# Antibody Fv against a Thermodesulfobacteriota cytoplasmic protein

The target is a cytoplasmic protein from Thermodesulfobacteriota; the chain used here may be one domain of it. The binder is an antibody Fv, made of a heavy variable domain (VH) and a light variable domain (VL). Every structure, contact and ranking on this page is computed, and nothing has been measured, so each statement about binding is a prediction.

Target sequence: MKKNRTAIFAFKGNPICFVHVLLNAIDLHEKKAEVKIILEGEATKLIAELRKSEHSLHVLYEKAKELNLIDAVCRACAMKMGVLEVAETEGFRIADDMKGHAGMAPYLAQGYEIITL

Starting Fv sequences: VH: EVQLQESGPSLVKPSQTLSLTCSVTGDSANSGLWSWIRKFPGNKLEYMGYITSSGKTGYHPSLKSRISITRDTSKNQHYLQLSSVTTEDTATYYCANIARGYWGEGTLVTVSA VL: DIVLTQSPATLSVTPGDSVSLSCRASQSIASDLHWYQQKSHESPRLLIKYASESLSGIPSRFSGSGSGTDFTLSINSVETEDFGMYFCQQRKQILSTFGGGTKLEIK

Co-folded model of the target and the binder:
Amino acid sequence: MKKNRTAIFAFKGNPICFVHVLLNAIDLHEKKAEVKIILEGEATKLIAELRKSEHSLHVLYEKAKELNLIDAVCRACAMKMGVLEVAETEGFRIADDMKGHAGMAPYLAQGYEIITL
Amino acid sequence: EVQLQESGPSLVKPSQTLSLTCSVTGDSANSGLWSWIRKFPGNKLEYMGYITSSGKTGYHPSLKSRISITRDTSKNQHYLQLSSVTTEDTATYYCANIARGYWGEGTLVTVSA
Amino acid sequence: DIVLTQSPATLSVTPGDSVSLSCRASQSIASDLHWYQQKSHESPRLLIKYASESLSGIPSRFSGSGSGTDFTLSINSVETEDFGMYFCQQRKQILSTFGGGTKLEIK
């Protein structure tokens, strides 16, 4: 039986794109697949927006956090987007293994398939 | 699973420095935001301060001149130092990653002559 | 500096009663208010996040409401294991604060 391991690297800050990141990660988790979300680029600023309870994606975002599906936030990207402190307050792991950015290599080494959105 | 354990002396004399260690297993002490909280004998909680993944700290204003929170990522530990203690500092001390819901078991520190 | 004021300080009830605990913030914290339970000799336990959001593993008899400055934790049909301290916490600021607590005790 093949193990289903997916690492979803989210780059885009568009909530319409990000809702699919959240929905697919939760769906894969419920179907017993291993799934991790990595926040990069403009997607990092979504943590400041989605923590607001009035945001339409807030409930899905909080579900993904409860399930520990958000594995890392890119340090350099979060700094550029002005959300590093928010990411730390939210308890996320801050990744900087690739010249200050979150790299794909550690996930590939662990047998994850990489999906970018 | 993540576990946090506080360790250090249970009795400290007034004017001395209180030093506590938080040992983390199952997660990295360099990841996220780590906090120290204390519970006074009257069941009041005080958020003492935090240290971030970048090493930035923030402290409760009433403690700012006496508190230091540091870490050693190679040992997966973070530390609390509170100088010039008085009997008013008698409390149960907790380390925590509050956002992730991780709390240590707490350690009672009594400040007494 | 955001001050959280909890009331009442002590609430004496019989198991089966339904109760409400109040937390008031000195300034608006939107919904960034979180409720904790602490039983004797235990570490604090998160009950409700973001004022009203439930958590896996927390009995449904616990619910939260409010936004801005006025917040309420409700416990429908208190059970014997519910006695202990209840704290609100704001996380609007990275340097957080706790309320003074409400002691829920058996009448």

Residues are numbered sequentially along each chain, so antibody numbers may differ from standard schemes.

The site combines helical residues, among them R51, H58, E62, E66, E85 and E88, with loop residues such as N68, G91, F92, R93 and I94. In the starting model, VH lies over target E88, E90 and the 91–94 loop, while VL covers R51, H58, E62, E66 and E85. Each mutant below is compared with the running best, which at first is the starting design.

## 1. VL K49Y/I94N

VL K49 is a framework residue beside CDR-L2 that forms a salt bridge with target E62 and rests against it. VL I94, in CDR-L3, lies against target E85. The edits put an aromatic residue at the first position and a polar amide at the second.

The mutant underperforms in silico, and the running best stays. The model settles on no reliable placement, so the new contacts can't be read. Losing the lysine charge opposite E62 is a likely contributor, though the two edits aren't separated.

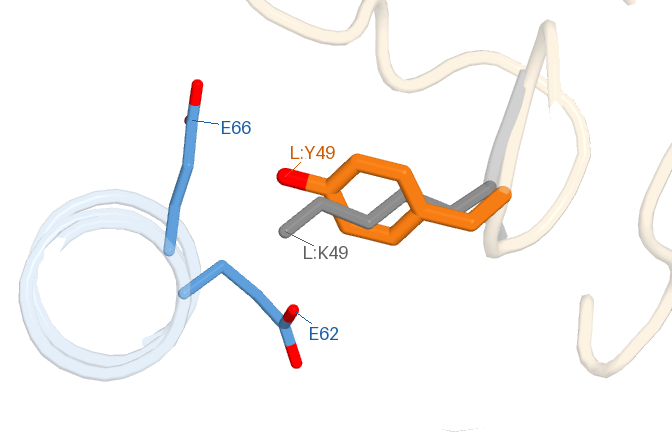
Close-up of VL K49Y laid onto the earlier pose, with the old side chain in gray, the new one in orange and target residues E62 and E66 in blue. These views use one predicted model apiece and draw its polar contacts as dashes; the text goes by what most predictions agree on, which may be fewer bonds.

## 2. VH T52V/VL D32T

VH T52, in CDR-H2, sits against target E88. VL D32, in CDR-L1, forms a salt bridge with target R51. Valine keeps threonine's approximate size but drops its hydroxyl; threonine at VL 32 is uncharged.

Predicted binding is weaker, and neither edit is kept. The interface is not modelled with confidence. The lost charge pairing with R51 probably matters, but the trial can't apportion the effect.

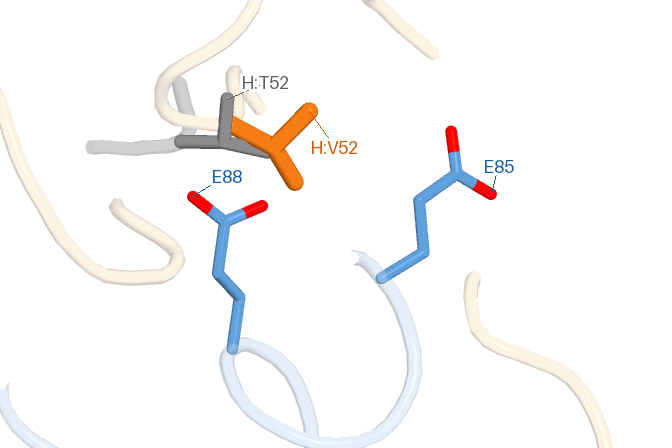
Close-up of VH T52V beside target residues E85 and E88.

## 3. VH K56D

VH K56 is at the edge of the interface in CDR-H2, making only slight contact with target E85. This single edit replaces its positive charge with a negative one.

The edit is predicted to destabilize the complex, so K56 is retained. No dependable contacts emerge for D56. An acid close to E85 would be expected to meet like-charge repulsion, which may be the reason.

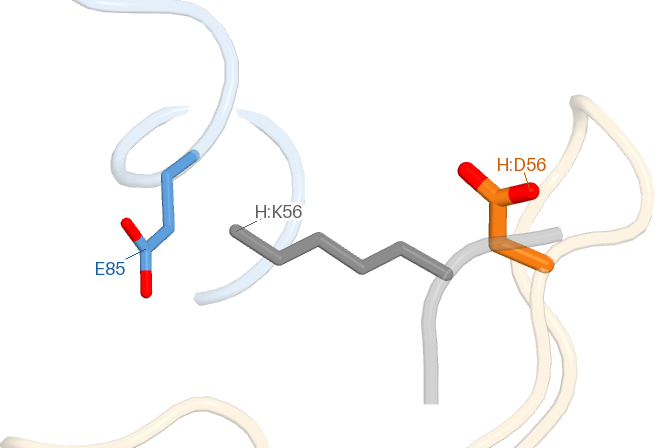
Close-up of VH K56D beside target residue E85.

## 4. VL E53R

VL E53, in CDR-L2, hydrogen-bonds to target H58 and lies against it, but its negative charge is also close to target E62. The edit reverses that charge.

The modelled interface neither improves nor deteriorates appreciably, and the running best is unchanged. R53 keeps the H58 contacts and adds a salt bridge with E62. VH S31 also gains a backbone-to-backbone hydrogen bond with target I94. Against this, VH T52 loses its contact with E88, VH A99 with E90, and VL K49 its packing against E62. Those losses may offset the new charge pairing.

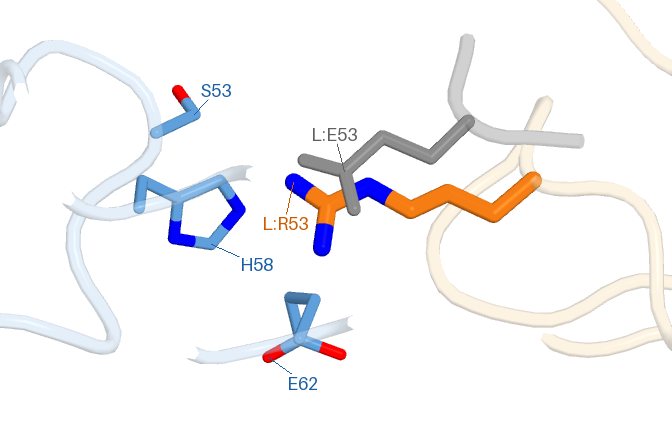
Close-up of VL E53R beside target residues S53, H58 and E62.

## 5. VH R100W/VL I94E

VH R100, in CDR-H3, lies against target G91, and VL I94 contacts target E85. The mutant exchanges the arginine for a bulky aromatic and the isoleucine for an acid.

In silico, it falls behind the running best, which carries on unaltered. The model gives no trustworthy view of either new side chain. At VL 94, glutamate would probably be repelled by E85; the share due to R100W remains unknown.

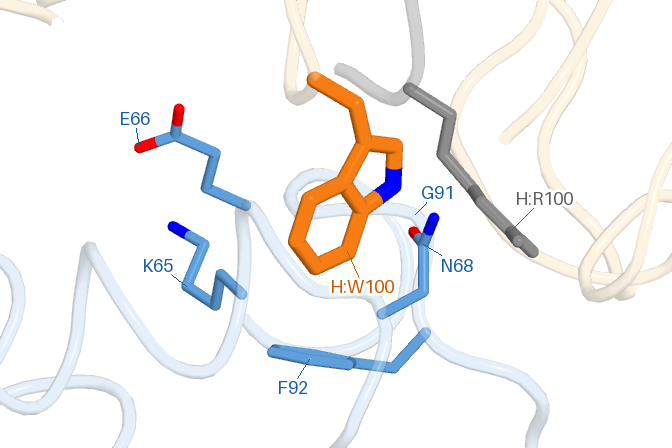
Close-up of VH R100W beside target residues K65, E66, N68, G91 and F92.

## 6. VL K49R/S56R

VL K49 has its salt bridge and packing contact with target E62. VL S56, in CDR-L2, hydrogen-bonds to target E66 through both its backbone and its side chain. One edit preserves positive charge; the other introduces it.

Predicted binding is about level with the running best, and the edits are not carried forward. R49 makes only light contact with E62 and K65, while R56 grazes target H29 and L67. VH S31 gains a backbone-to-backbone hydrogen bond with I94, the VH S53 backbone bonds to R75, and VH R100 moves against R93. VH L33 and T52 lose their contacts with E88, and A99 its contact with E90. Positive charge near E62 and E66 probably helps the pair remain tolerable.

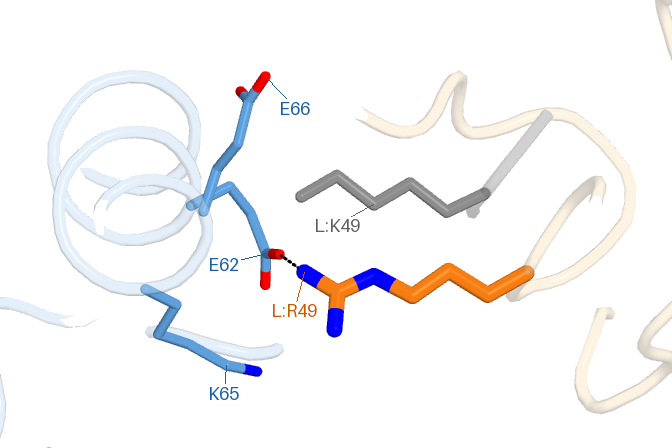
Close-up of VL K49R beside target residues E62, K65 and E66.

## 7. VH S54L/VL R91I

VH S54, in CDR-H2, has marginal contact with target R75 and E88. VL R91, in CDR-L3, comes just within reach of target R51. Both edits introduce hydrophobic side chains.

The modelled interface deteriorates, leaving the running best in place. No pose is firm enough to show what L54 or I91 does. Greasy side chains may suit these charged surroundings poorly, but the slight starting contacts don't fully explain the result.

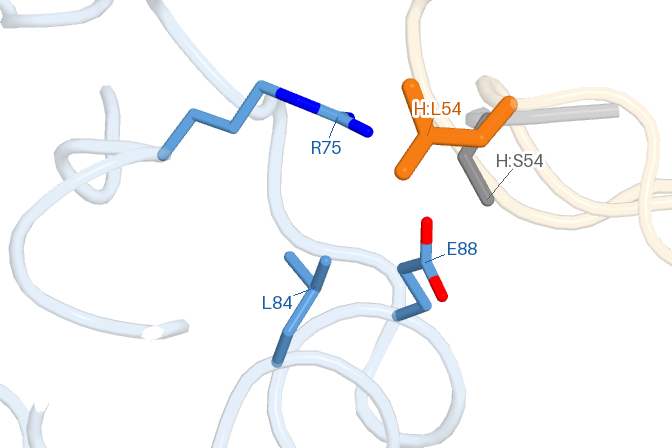
Close-up of VH S54L laid onto the earlier pose, with target residues R75, L84 and E88.

## 8. VH T52K/VL Y50E

VH T52 rests on target E88. VL Y50, in CDR-L2, packs against target E62 and hydrogen-bonds to E90. The edits place a base near E88 and an acid between E62 and E90.

This mutant is predicted to bind less well, and both original residues remain. The computed complex is too uncertain to assign new contacts. Y50E is a plausible source of trouble because it sets a negative charge near two target acids, although T52K is not tested separately.

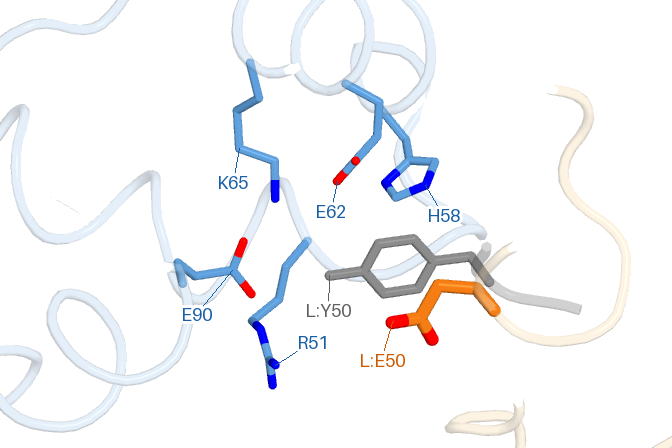
Close-up of VL Y50E beside target residues R51, H58, E62, K65 and E90.

## 9. VH L33E

VH L33, in CDR-H1, presents a hydrophobic side chain to target E88. The only edit here makes it an acid.

The complex is predicted to be destabilized, and L33 stays. E33 has no reliably modelled contacts. Repulsion between it and E88 is the likely reason.

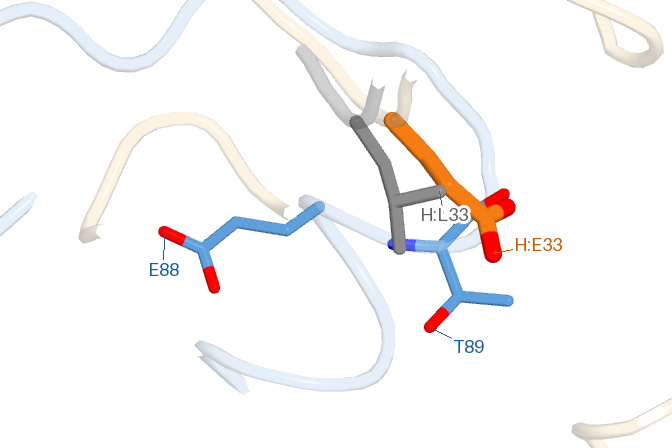
Close-up of VH L33E beside target residues E88 and T89.

## 10. VL K49I/L55E

VL K49 again supplies the salt bridge to target E62, while VL L55, in CDR-L2, lightly touches target E66. The mutant removes a positive charge at one position and adds a negative one at the other.

It underperforms in silico, so the running best is not replaced. The placement is again unreliable. Both edits make VL more negative where it faces E62 and E66, a probable disadvantage, but their effects aren't isolated.

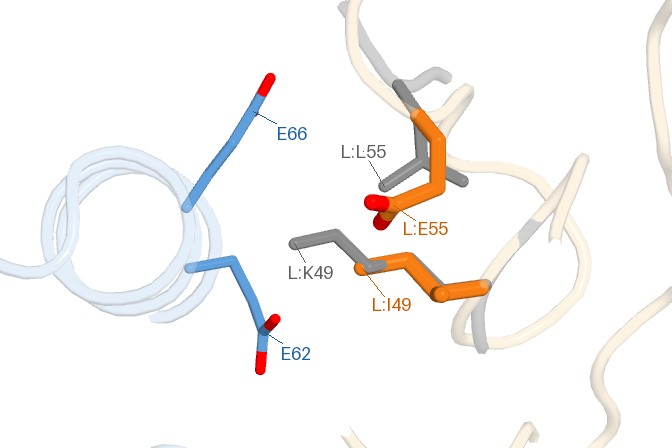
Close-up of VL K49I/L55E laid onto the earlier pose, with target residues E62 and E66.

## 11. VL S56D/R91F

VL S56 holds target E66 through backbone and side-chain hydrogen bonds. VL R91 is only marginally in contact with target R51. The edits are a small acid and a large aromatic.

Predicted binding is weaker, and the design carried forward is the same as before. Neither new residue can be placed confidently. D56 would probably be repelled by E66; what R91F adds is unclear.

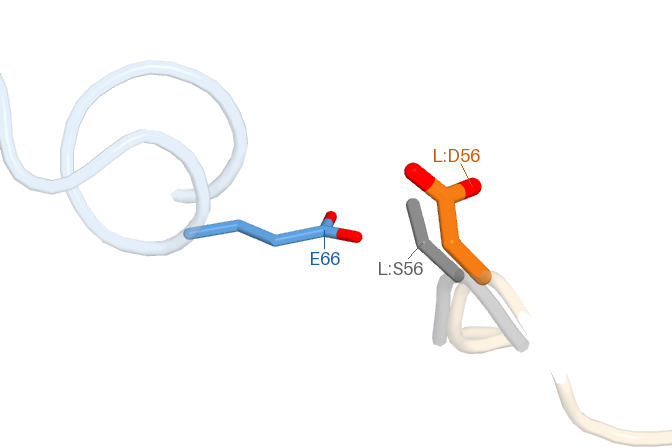
Close-up of VL S56D laid onto the earlier pose, with target residue E66.

## 12. VL E53L

VL E53 still has its hydrogen bond and packing contact with target H58, along with the unfavorable proximity to E62. This time the edit is to leucine, alone.

The mutant outperforms the running best by a wide margin in silico and replaces it. L53 packs against E62 and gives up the H58 contacts. VL S56 gains a hydrogen bond to target K63, while VH L33 loses its contact with E88 and VH S53 its contact with I94. Relief of the acid–acid clash may help, but E53R also removed that clash without a gain, so leucine's hydrophobic character probably matters too.

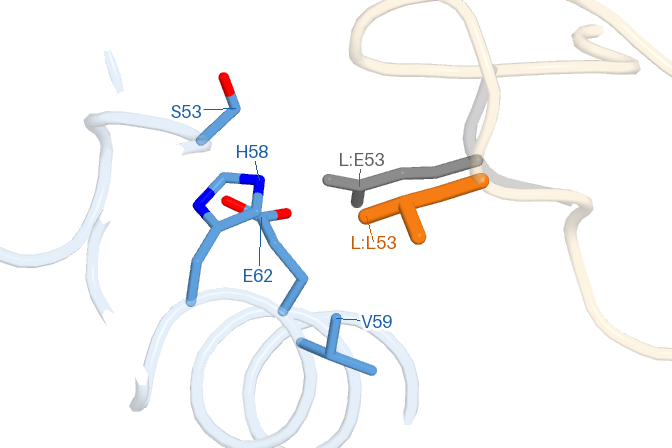
Close-up of VL E53L beside target residues S53, H58, V59 and E62.

## 13. VH S54N/VL S56D

In the running best, VH S54 makes slight contact with target R75 and E88. VL S56 hydrogen-bonds to K63 and E66 with its side chain, and to E66 with its backbone. The mutant puts an amide at VH 54 and an acid at VL 56.

The modelled interface deteriorates severely, and L53 remains the only accepted edit. No credible new contacts are available. Negative charge beside E66 is again a likely problem, with S54N's contribution unresolved.

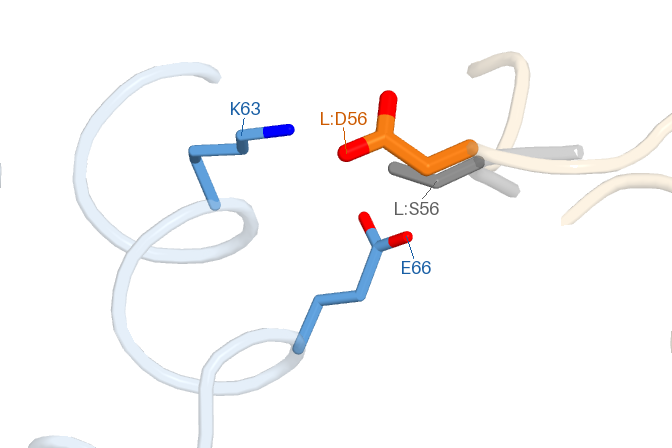
Close-up of VL S56D laid onto the earlier pose, with target residues K63 and E66.

## 14. VH N30R/VL L55R

VH N30, in CDR-H1, has no lasting contact with the target, and VL L55 only brushes E66. Both edits introduce arginine.

The complex is predicted to be stabilized by a large margin, making this mutant the running best. R30 forms a salt bridge with target D71 and packs on R93, despite like charges nearby at R93 and K36. R55 still touches E66 only lightly. Elsewhere, VH T52 gains a hydrogen bond to E88, VH R100 one to the E90 backbone, and VL K49 a salt bridge with E66; VL S56 loses its bond to K63. The R30–D71 charge pair probably contributes, but the edits came together.

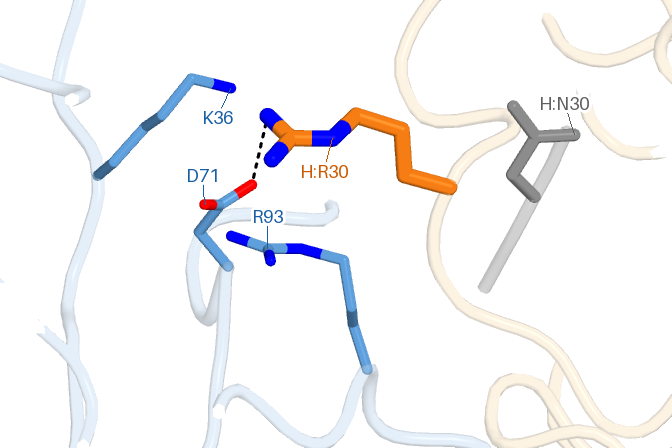
Close-up of VH N30R, with the old binder laid onto the new pose, beside target residues K36, D71 and R93.

## 15. VH A29V/T52S

VH A29, in CDR-H1, has no steady target contact. VH T52 now both hydrogen-bonds to and packs against target E88. Valine enlarges the first side chain, while serine trims the second.

Predicted binding is much weaker, and the running best holds. V29 still makes no steady contact, and S52 scarcely reaches E88. VH R30 gains a backbone hydrogen bond to R75 and a salt bridge with D96, and VH S31 bonds backbone to backbone with I94. Lost are the backbone pairing of VH G32 with G91 and the hydrogen bonds from S54 to E88 and R100 to the E90 backbone. Serine lacks threonine's methyl group, which may account for the reduced contact at position 52.

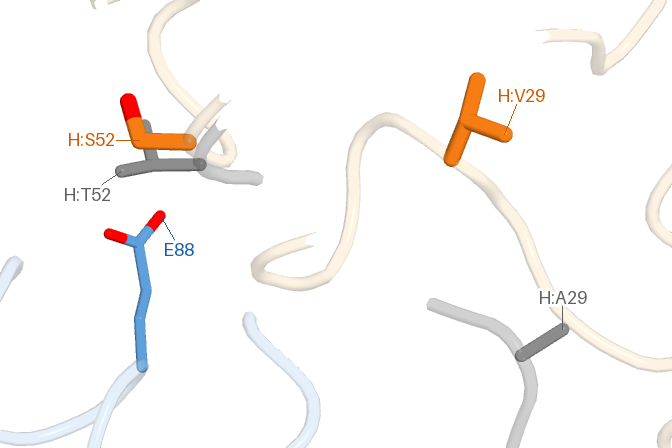
Close-up of VH A29V/T52S, with the old binder laid onto the new pose, beside target residue E88.

## 16. VH W34R/VL L53Y

VH W34, in CDR-H1, has no steady target contact. VL L53 packs against target V59 and E62. The edits exchange an aromatic for a base in VH and an aliphatic for an aromatic in VL.

The mutant outperforms its predecessor in silico and becomes the running best. Y53 keeps both packing contacts and adds a hydrogen bond to E66; R34 still has no steady contact. VH R100 turns from the E90 backbone to the E66 backbone and N68, also packing on N68. VH T52 loses its hydrogen bond to E88, and VL K49 its salt bridge with E66. Tyrosine's combination of an aromatic ring and a polar hydroxyl probably suits position 53, but the contacts don't explain any effect of W34R.

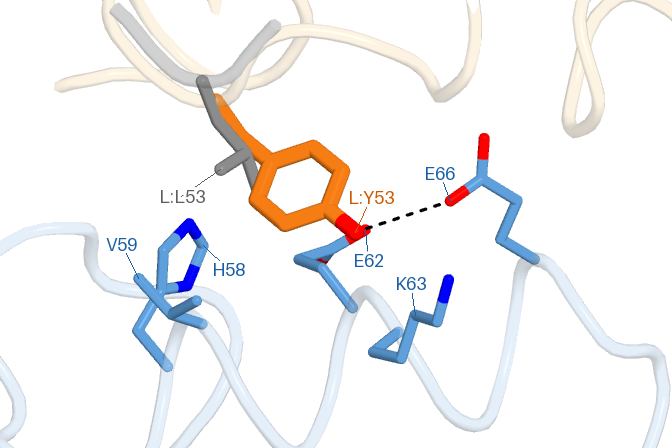
Close-up of VL L53Y beside target residues H58, V59, E62, K63 and E66.

## 17. VH D27I/VL Y53N

VH D27, in CDR-H1, just reaches target N68. VL Y53 packs against V59 and E62 and hydrogen-bonds to E66. The edits swap an acid for a hydrophobic residue and the tyrosine for a small amide.

The modelled interface is worse, so neither edit is adopted. I27 still only skims N68, while N53 bonds to and packs against H58 instead of holding V59, E62 and E66. VH R100 returns to the E90 backbone, giving up E66 and N68, and VL K49 regains its salt bridge with E66. Asparagine's smaller, non-aromatic side chain probably covers less of the surface, though D27I may also contribute.

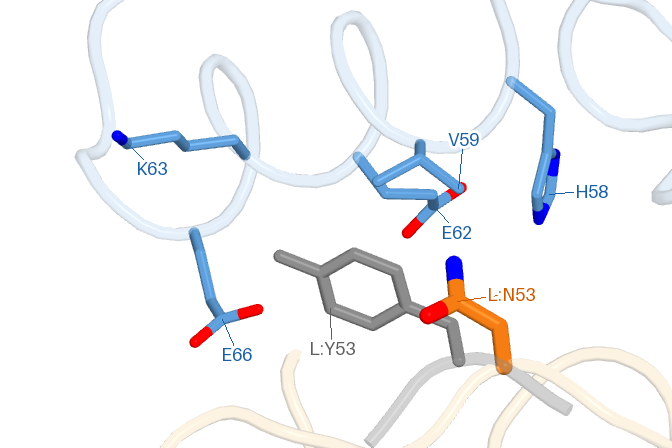
Close-up of VL Y53N beside target residues H58, V59, E62, K63 and E66.

## Final design

The overall best is the mutant from trial 16. It carries VH N30R/W34R and VL E53Y/L55R relative to the start, and its predicted binding is far stronger.

Final Fv sequences: VH: EVQLQESGPSLVKPSQTLSLTCSVTGDSARSGLRSWIRKFPGNKLEYMGYITSSGKTGYHPSLKSRISITRDTSKNQHYLQLSSVTTEDTATYYCANIARGYWGEGTLVTVSA VL: DIVLTQSPATLSVTPGDSVSLSCRASQSIASDLHWYQQKSHESPRLLIKYASYSRSGIPSRFSGSGSGTDFTLSINSVETEDFGMYFCQQRKQILSTFGGGTKLEIK

Its interface is modelled confidently. VL Y53 covers V59 and E62 and bonds to E66, where VL S56 also bonds. VL K49 pairs with E62, and VL D32 with R51. VH R100 reaches the E66 backbone and N68, while VH R30 packs on R93.

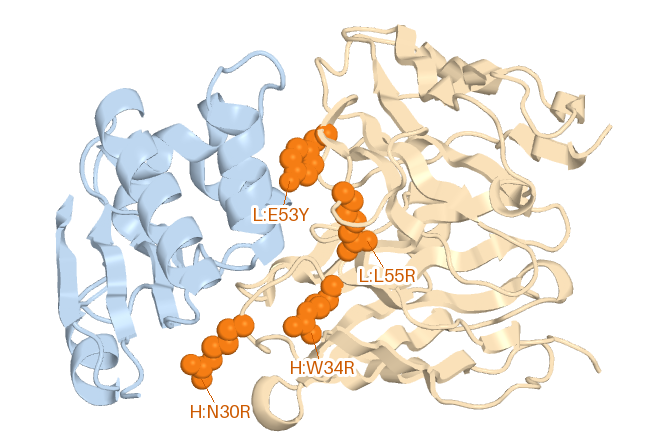
The whole final complex, with the target in pale blue, the binder in pale orange and the side chains changed from the start as orange spheres.

## What this target wants from a binder

The predictions favor a binder that respects the target's acidic surface, formed by E62, E66, E85, E88 and E90. The clearest single-edit warnings are VH L33E and K56D: a hydrophobic residue at VH 33 and a lysine at VH 56 are preferred to acids. Paired trials point the same way at VL 50, 55, 56 and 94, with less certainty. VL 56 is best left as a small serine, although arginine is tolerated alongside K49R.

VL 53 carries much of the improvement. Leucine is far better than glutamate on its own, and tyrosine does better still in a paired trial; arginine gives no gain, and asparagine accompanies a loss. A sizeable side chain with hydrophobic surface, ideally aromatic with a polar group, is the favored choice.

At VL 49, keep a positive charge: lysine serves well, arginine is tolerated, and the tyrosine and isoleucine mutants fare worse. VL D32 is worth keeping for its salt bridge with R51. Threonine at VH 52 is the safest option, since every mutant replacing it does worse, always with a second edit present.

Arginine at VH 30 is promising because it can reach D71, but its benefit is not separated from that of VL L55R. VH R100 is also worth retaining for its contacts with E66 and N68. VH W34R belongs to the best design without a contact that explains it, so it's better treated as an open question than as a rule.